A binder for this HTH luxR-type domain-containing protein faced a mixed chemical problem. The site was largely helical, and it set leucine, isoleucine and aromatic side chains, which favor burial, beside lysines and arginines, whose charges need water or a polar partner. Every structure and every change in binding described here was predicted, and none was measured.

The target sequence was: MVSDTFFYTQLTLTDTYAQLETAIKQLPKKSEAVIRLTLNAYTNKEIAEELSISKNTVKSQKRIAYKKLRHTIGSLLNIF

The starting design, a helical minibinder of 86 residues, was: SMVGIVRSAVENVEIALSNARRLGTPESLMGLHKAILTALYKIFSNLGKVLDLQEAAKGDKEKLEKLEEAEEEMEKELVKLYRIMQ

Structure prediction before any mutation:
Amino acid sequence: MVSDTFFYTQLTLTDTYAQLETAIKQLPKKSEAVIRLTLNAYTNKEIAEELSISKNTVKSQKRIAYKKLRHTIGSLLNIF
Amino acid sequence: SMVGIVRSAVENVEIALSNARRLGTPESLMGLHKAILTALYKIFSNLGKVLDLQEAAKGDKEKLEKLEEAEEEMEKELVKLYRIMQ
Repeated sequence: MVSDTFFYTQLTLTDTYAQLETAIKQLPKKSEAVIRLTLNAYTNKEIAEELSISKNTVKSQKRIAYKKLRHTIGSLLNIF
Repeated sequence: SMVGIVRSAVENVEIALSNARRLGTPESLMGLHKAILTALYKIFSNLGKVLDLQEAAKGDKEKLEKLEEAEEEMEKELVKLYRIMQ
């Protein structure tokens, strides 16, 4: 039950979403938690409070996540 | 085409959009395609700056400010991309 319009719209979003979600799920658990709050627009202060960690730890966990995401973003750009 | 010499996100997006059109992306979806690709290139560019500056900014106030600016811009675009995918 897939129309041509529905199928084509899903091609780009599904490929992008699936690769990004896979990369996030492969992060160490603390880095994953930090990046998911970042994706919901939480500030570093709010993330630190939510997870009971320091702001410096939030920043270091983000850097771990960003190294992984750079590879995924680069791969997504090569699809097209 | 030679993507490795392209200096700006705009040029990379235009090349990718040309390829998408050639491969049959409907014109009605090219706007969405452009939005996704634009966000991806902006994220990639700023992420490169973030990773390059992480070590170099230690003890350098000007580089630390540039690092924070690049992080803010990259995160803004990442949130935007994620919302497009919702």

The first swap, L40V, shortened a leucine in the binder's second helix that lay against target Ile73, Leu76 and Leu77. Engineered into the starting design, it roughly preserved predicted binding. The valine kept both leucines but no longer reached Ile73, which binder Leu47 picked up, perhaps in compensation. The starting design remained the running best.

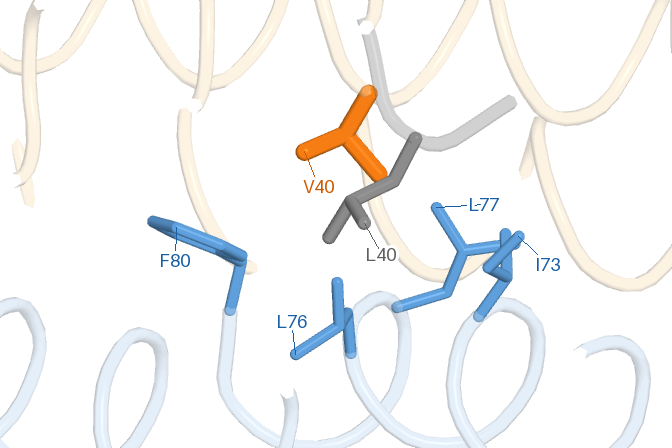
L40V, with the old side chain in gray, the new one in orange, and target Ile73, Leu76, Leu77 and Phe80 in blue. Only one of the repeated predictions is pictured each time, with dashes for its possible hydrogen bonds; the discussion ignores those that don't recur across predictions.

T25R replaced a binder loop threonine that had no stable partner on the target. Applied to this binder, it was predicted to be detrimental to binding. The arginine reached target Val2 and Phe6, while binder Phe44 lost target Arg70. A charged group may have been a poor match for those nonpolar neighbors.

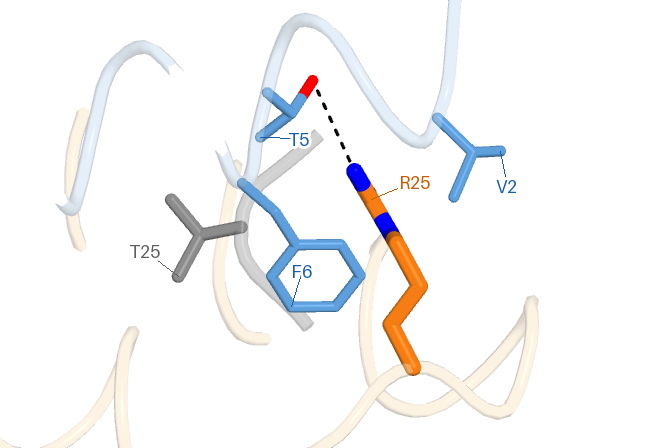
T25R near target Val2, Thr5 and Phe6, with the old binder overlaid on the new pose.

In the binder's third helix, L67F enlarged a leucine that only grazed target Arg63. When it was put into the binder, predicted affinity held. The ring found no lasting contact, which probably explained its lack of effect, and the swap was not kept.

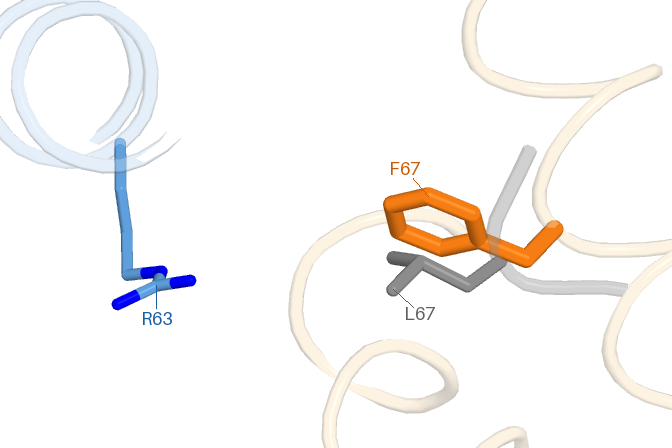
L67F beside target Arg63.

V79I added a carbon to a third-helix valine resting on target Leu39. It left the binder's modelled hold on the target about as it was. Isoleucine retained Leu39 and also reached target Ala41, but the added contact seemed too modest to matter, and valine stayed.

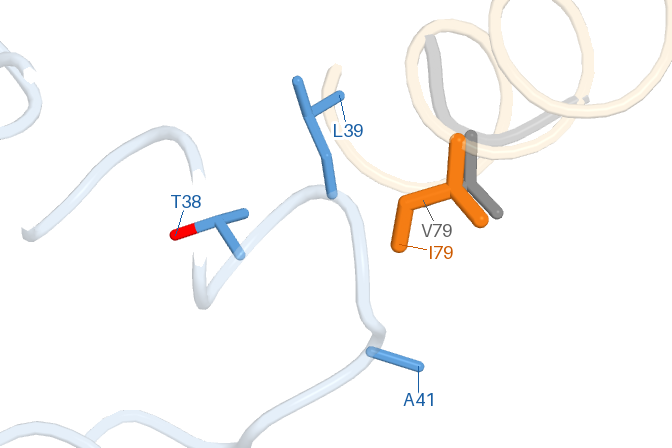
V79I with target Thr38, Leu39 and Ala41.

E71W replaced a third-helix glutamate that formed a salt bridge with target Arg63. Once it was made, the predicted interaction was undermined. Tryptophan lay against target Lys62, Arg63 and Tyr66, and binder Leu78 also gained Tyr66. The broader contact apparently could not repay the loss of a negative charge beside this basic patch.

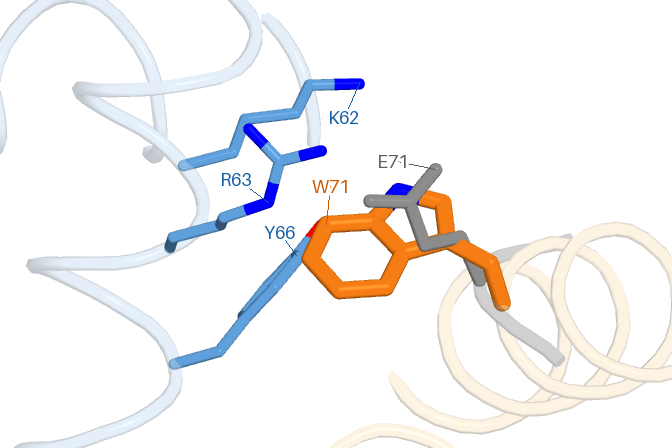
E71W among target Lys62, Arg63 and Tyr66.

F44V removed a second-helix ring that spanned target Arg70, Ile73, Gly74 and Leu77. Engineered into the running best, the swap largely preserved computed binding. Valine kept only Ile73 and Leu77, suggesting that these hydrophobic contacts sufficed in this pose.

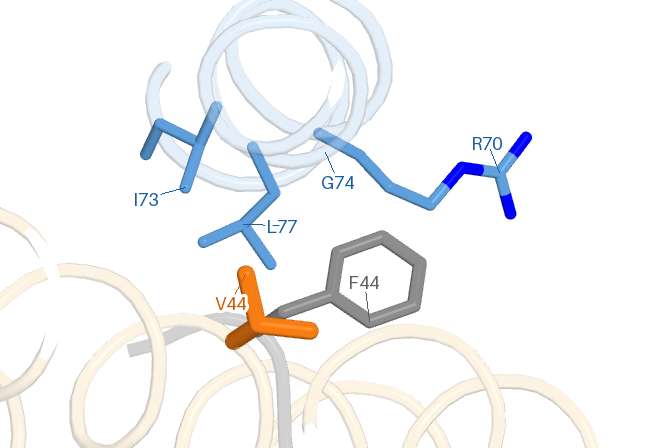
F44V facing target Arg70, Ile73, Gly74 and Leu77.

F44L exchanged the same ring, with the same target neighbors, for leucine. It was predicted to be neutral for binding. Leucine touched target Arg70, Ile73 and Leu77, giving up Gly74. The position thus appeared to tolerate nonpolar side chains of several sizes, and phenylalanine was retained.

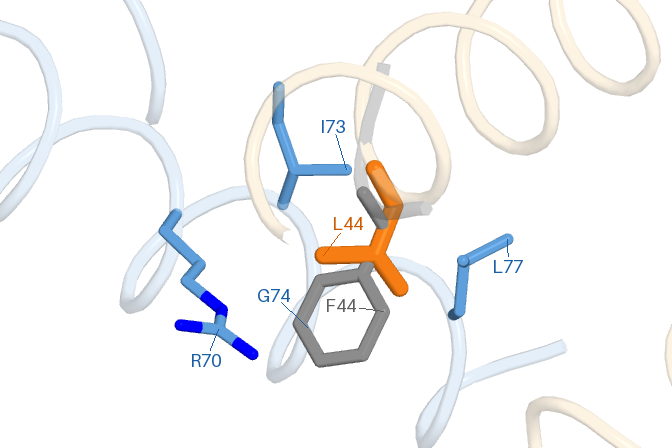
F44L facing target Arg70, Ile73, Gly74 and Leu77.

The next design paired E71Q with L78V in the third helix, where Glu71 bridged to target Arg63 and Leu78 lightly brushed target Leu39 and Leu69. When both were put into the binder, predicted affinity fell sharply. The complex could not be modelled reliably, so no new contacts could be assigned. Loss of the charge, or a shorter side chain less suited to a helix, might have been responsible.

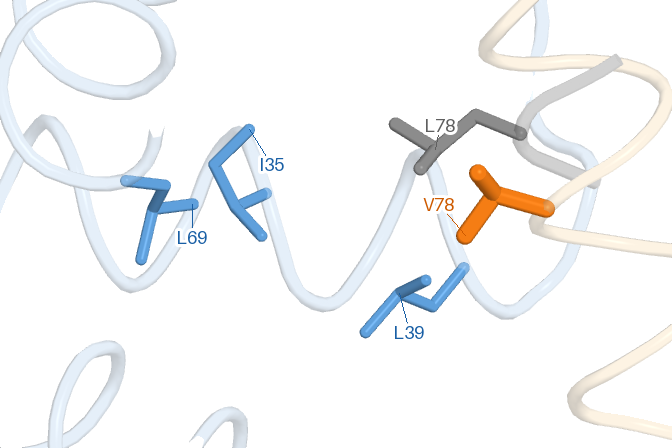
L78V with target Ile35, Leu39 and Leu69.

R21K exchanged one basic residue for another in the binder's first helix, where the arginine made no consistent target contact. It left the predicted hold on the target tighter, and this design became the running best. Lysine made no consistent contact either. Elsewhere, binder Leu40 traded target Leu76 for Thr16, binder Val50 met target Tyr66, and target Arg63 gained a hydrogen bond from binder Gln54 while losing its salt bridge to binder Glu71. The benefit was presumably indirect, and the contacts did not establish its cause.

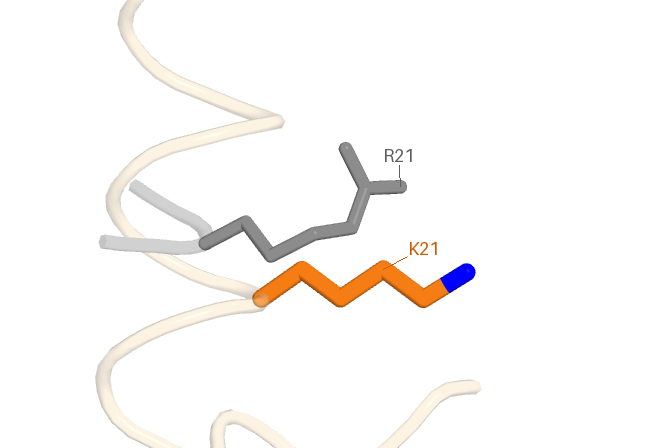
R21K, with the old binder overlaid on the new pose and no target residue near enough to draw.

I43F and L51F placed rings in the second helix, where Ile43 touched target Ile73 and Leu51 lay along target Tyr66, Lys67 and Arg70. Once they were made, the computed interaction was severely undermined. Binder Phe43 still met Ile73, but Phe51 kept only Arg70. The pose shifted, and binder Leu40 and Tyr41 lost contacts. Added bulk may have unseated the helix, although neither swap could be blamed alone.

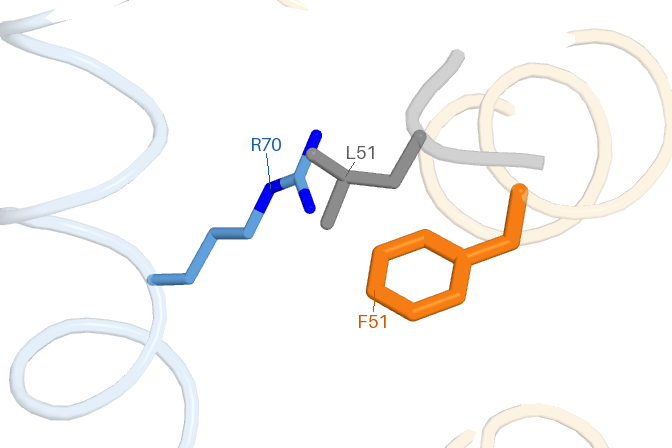
L51F beside target Arg70, with the old binder overlaid on the new pose.

I15H and N19V altered first-helix residues that lacked regular target partners. Engineered into the running best, the pair left predicted binding essentially intact. Neither new side chain engaged the target. Binder Asn12 gained a hydrogen bond to the backbone of target Asn78, and binder Tyr41 lost target Leu77, changes that may have offset each other.

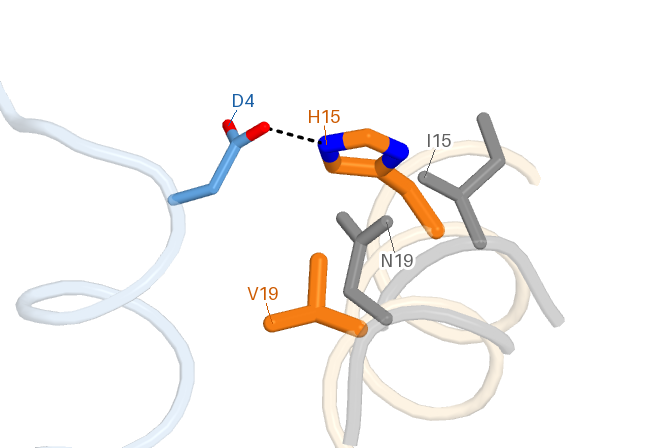
I15H and N19V with target Asp4, the old binder overlaid on the new pose.

I43V and L51A trimmed binder Ile43, which touched target Ile73, and binder Leu51, which touched target Tyr66, Lys67 and Arg70. Applied to this binder, they were predicted to be neutral for binding. Valine kept Ile73, whereas alanine fell out of contact. Together these positions seemed to accept lost volume more readily than added rings, but neither swap was kept.

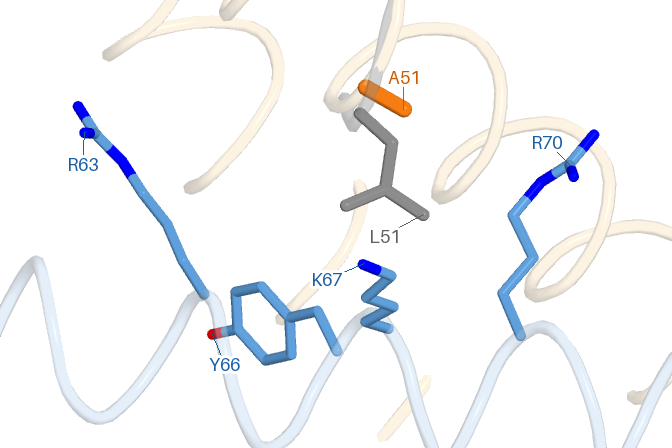
L51A with target Arg63, Tyr66, Lys67 and Arg70.

G48S was combined with E71W. In the running best, second-helix Gly48 just skimmed target Arg70, and binder Glu71 made only marginal contact with target Tyr66. When the pair was introduced, expected affinity fell steeply. Serine found no partner and tryptophan leaned on Tyr66, while binder Val50 lost that tyrosine and binder Gln54 lost its hydrogen bond to target Arg63. The result echoed E71W alone and suggested that the charge mattered even without a salt bridge, though G48S may have contributed.

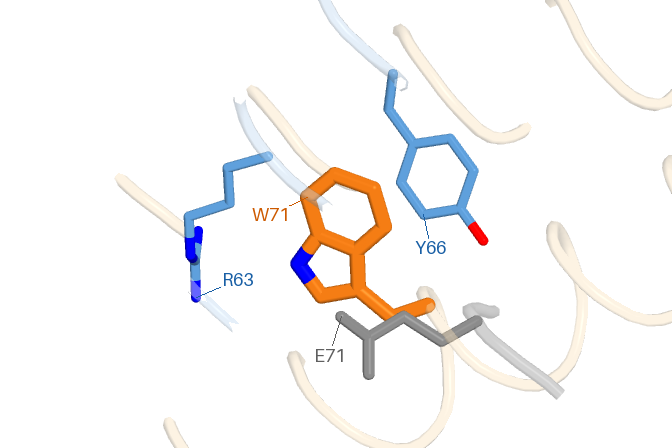
E71W with target Arg63 and Tyr66.

E27S and L29F changed residues near the start of the second helix, neither in sustained contact with the target. They left the modelled hold looser than that of the running best. The new ring met target Phe6, but binder Leu40, Leu47 and Val50 lost target Thr16, Leu69 and Tyr66, respectively. Those losses possibly outweighed new contacts with target Phe80 and Lys62.

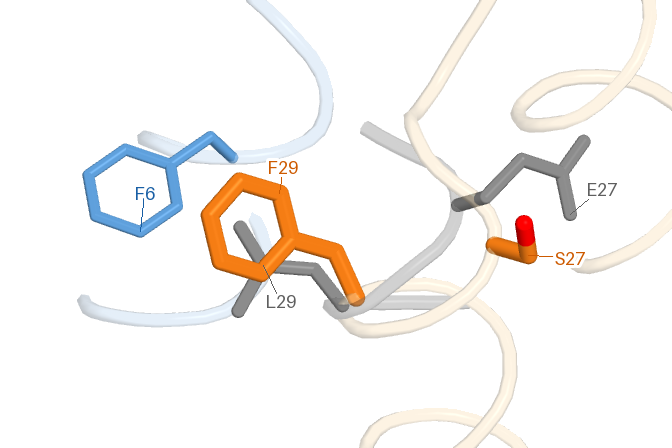
L29F and E27S with target Phe6, the old binder overlaid on the new pose.

A57S added a hydroxyl to an alanine toward the other end of that helix, outside the contact surface. Once it was made, the predicted interaction was preserved much as in the running best. Serine did not engage the target, and the loss of the hydrogen bond between binder Gln54 and target Arg63 appeared to cost little.

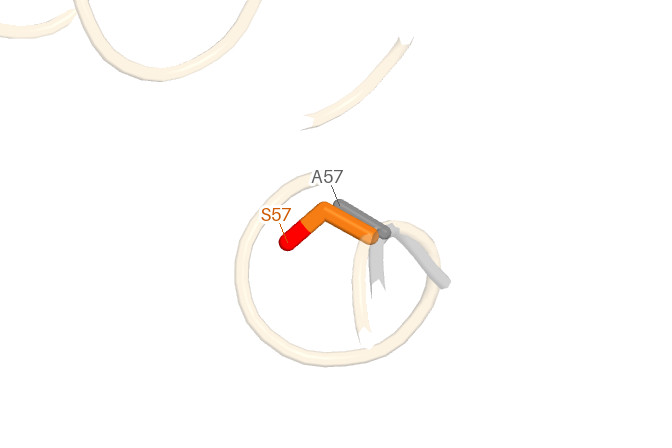
A57S, with no target residue near enough to draw.

H33K and V50A were made together in the second helix, where His33 glanced off target Thr12 and Val50 rested on target Tyr66. Engineered into the running best, they greatly tightened predicted binding, and both were carried forward. The lysine formed a salt bridge with target Asp15 and lay against target Thr16 and Phe80, while the alanine had no lasting contact. The pose shifted, bringing binder Leu17, Leu29 and Leu32 onto target Leu13, Tyr8 and Thr12, respectively, and separating binder Ile43 from target Ile73, among other losses. Lysine plausibly suited this spot by offering both a positive tip and a nonpolar stem. The smaller alanine may also have eased the shift, so the credit could not be divided.

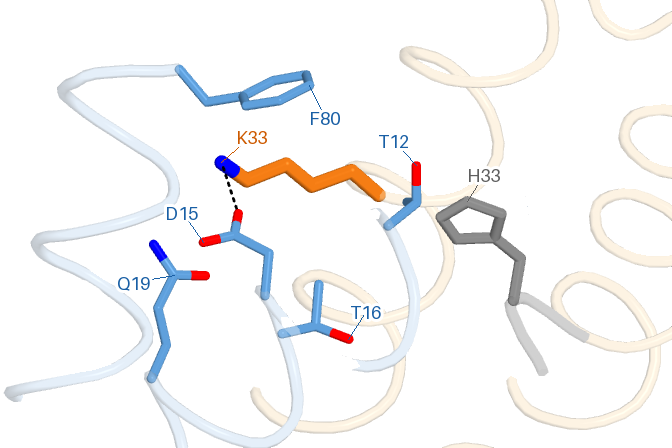
H33K with target Thr12, Asp15, Thr16, Gln19 and Phe80, the old binder overlaid on the new pose.

Q86L replaced the binder's C-terminal glutamine, which sat against target Tyr17. Applied to this binder, it was predicted to be neutral for binding and was not adopted. Leucine touched the same tyrosine while binder Met85 lost target Leu20, so a more hydrophobic terminus seemed to offer no net gain.

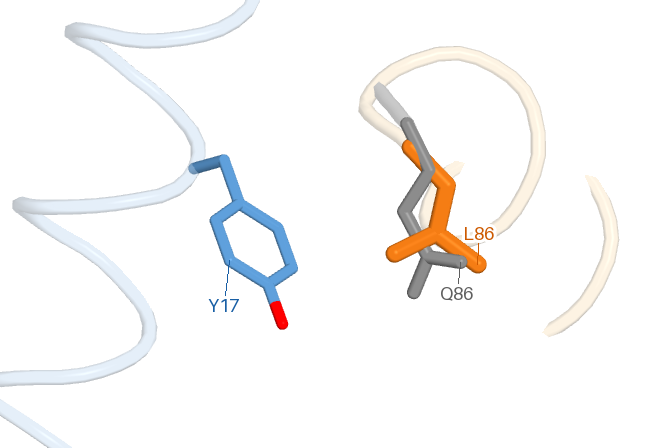
Q86L beside target Tyr17.

The best design overall carried R21K, H33K and V50A and was predicted to bind far better than the start, with a confidently modelled interface. Its sequence was: SMVGIVRSAVENVEIALSNAKRLGTPESLMGLKKAILTALYKIFSNLGKALDLQEAAKGDKEKLEKLEEAEEEMEKELVKLYRIMQ

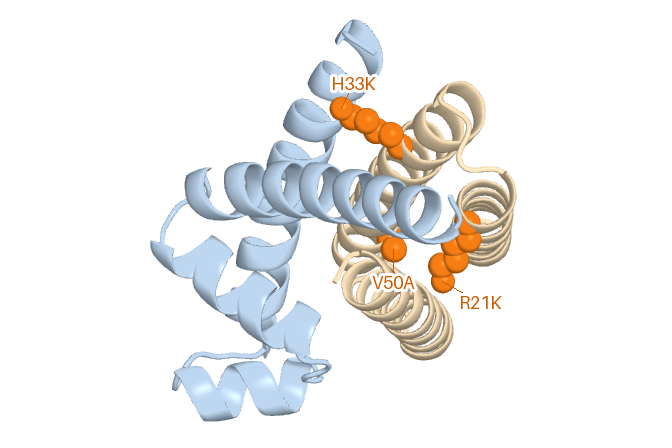
The whole final complex, with the target in pale blue, the binder in pale orange and the side chains that differ from the start as orange spheres.

Taken together, the predictions favored a hydrophobic binder face bordered by complementary charges. In the best design, binder Leu37, Leu40, Tyr41 and Phe44 covered the target surface around Ile73, Leu76 and Leu77, and binder Leu47 and Leu51 met target Tyr66. Binder Leu78, Val79, Tyr82 and Met85 covered the patch formed by target Tyr17, Leu20 and Leu39, with the Tyr82 hydroxyl bonding to target Glu21. Acidic side chains at binder positions 52, 68, 71 and 75 answered target Lys59, Lys62 and Arg63. Lysine at binder position 33, paired with target Asp15, was favored in company with alanine at 50, as was lysine at 21 for less evident reasons.

Smaller nonpolar residues were tolerated at binder positions 40, 43, 44 and 51, though they were tried only in earlier poses. The predictions disfavored every design that replaced binder Glu71, as well as paired rings at 43 and 51, arginine at 25, and phenylalanine at 29 combined with serine at 27. Larger side chains that merely touched more of the target brought no predicted gain.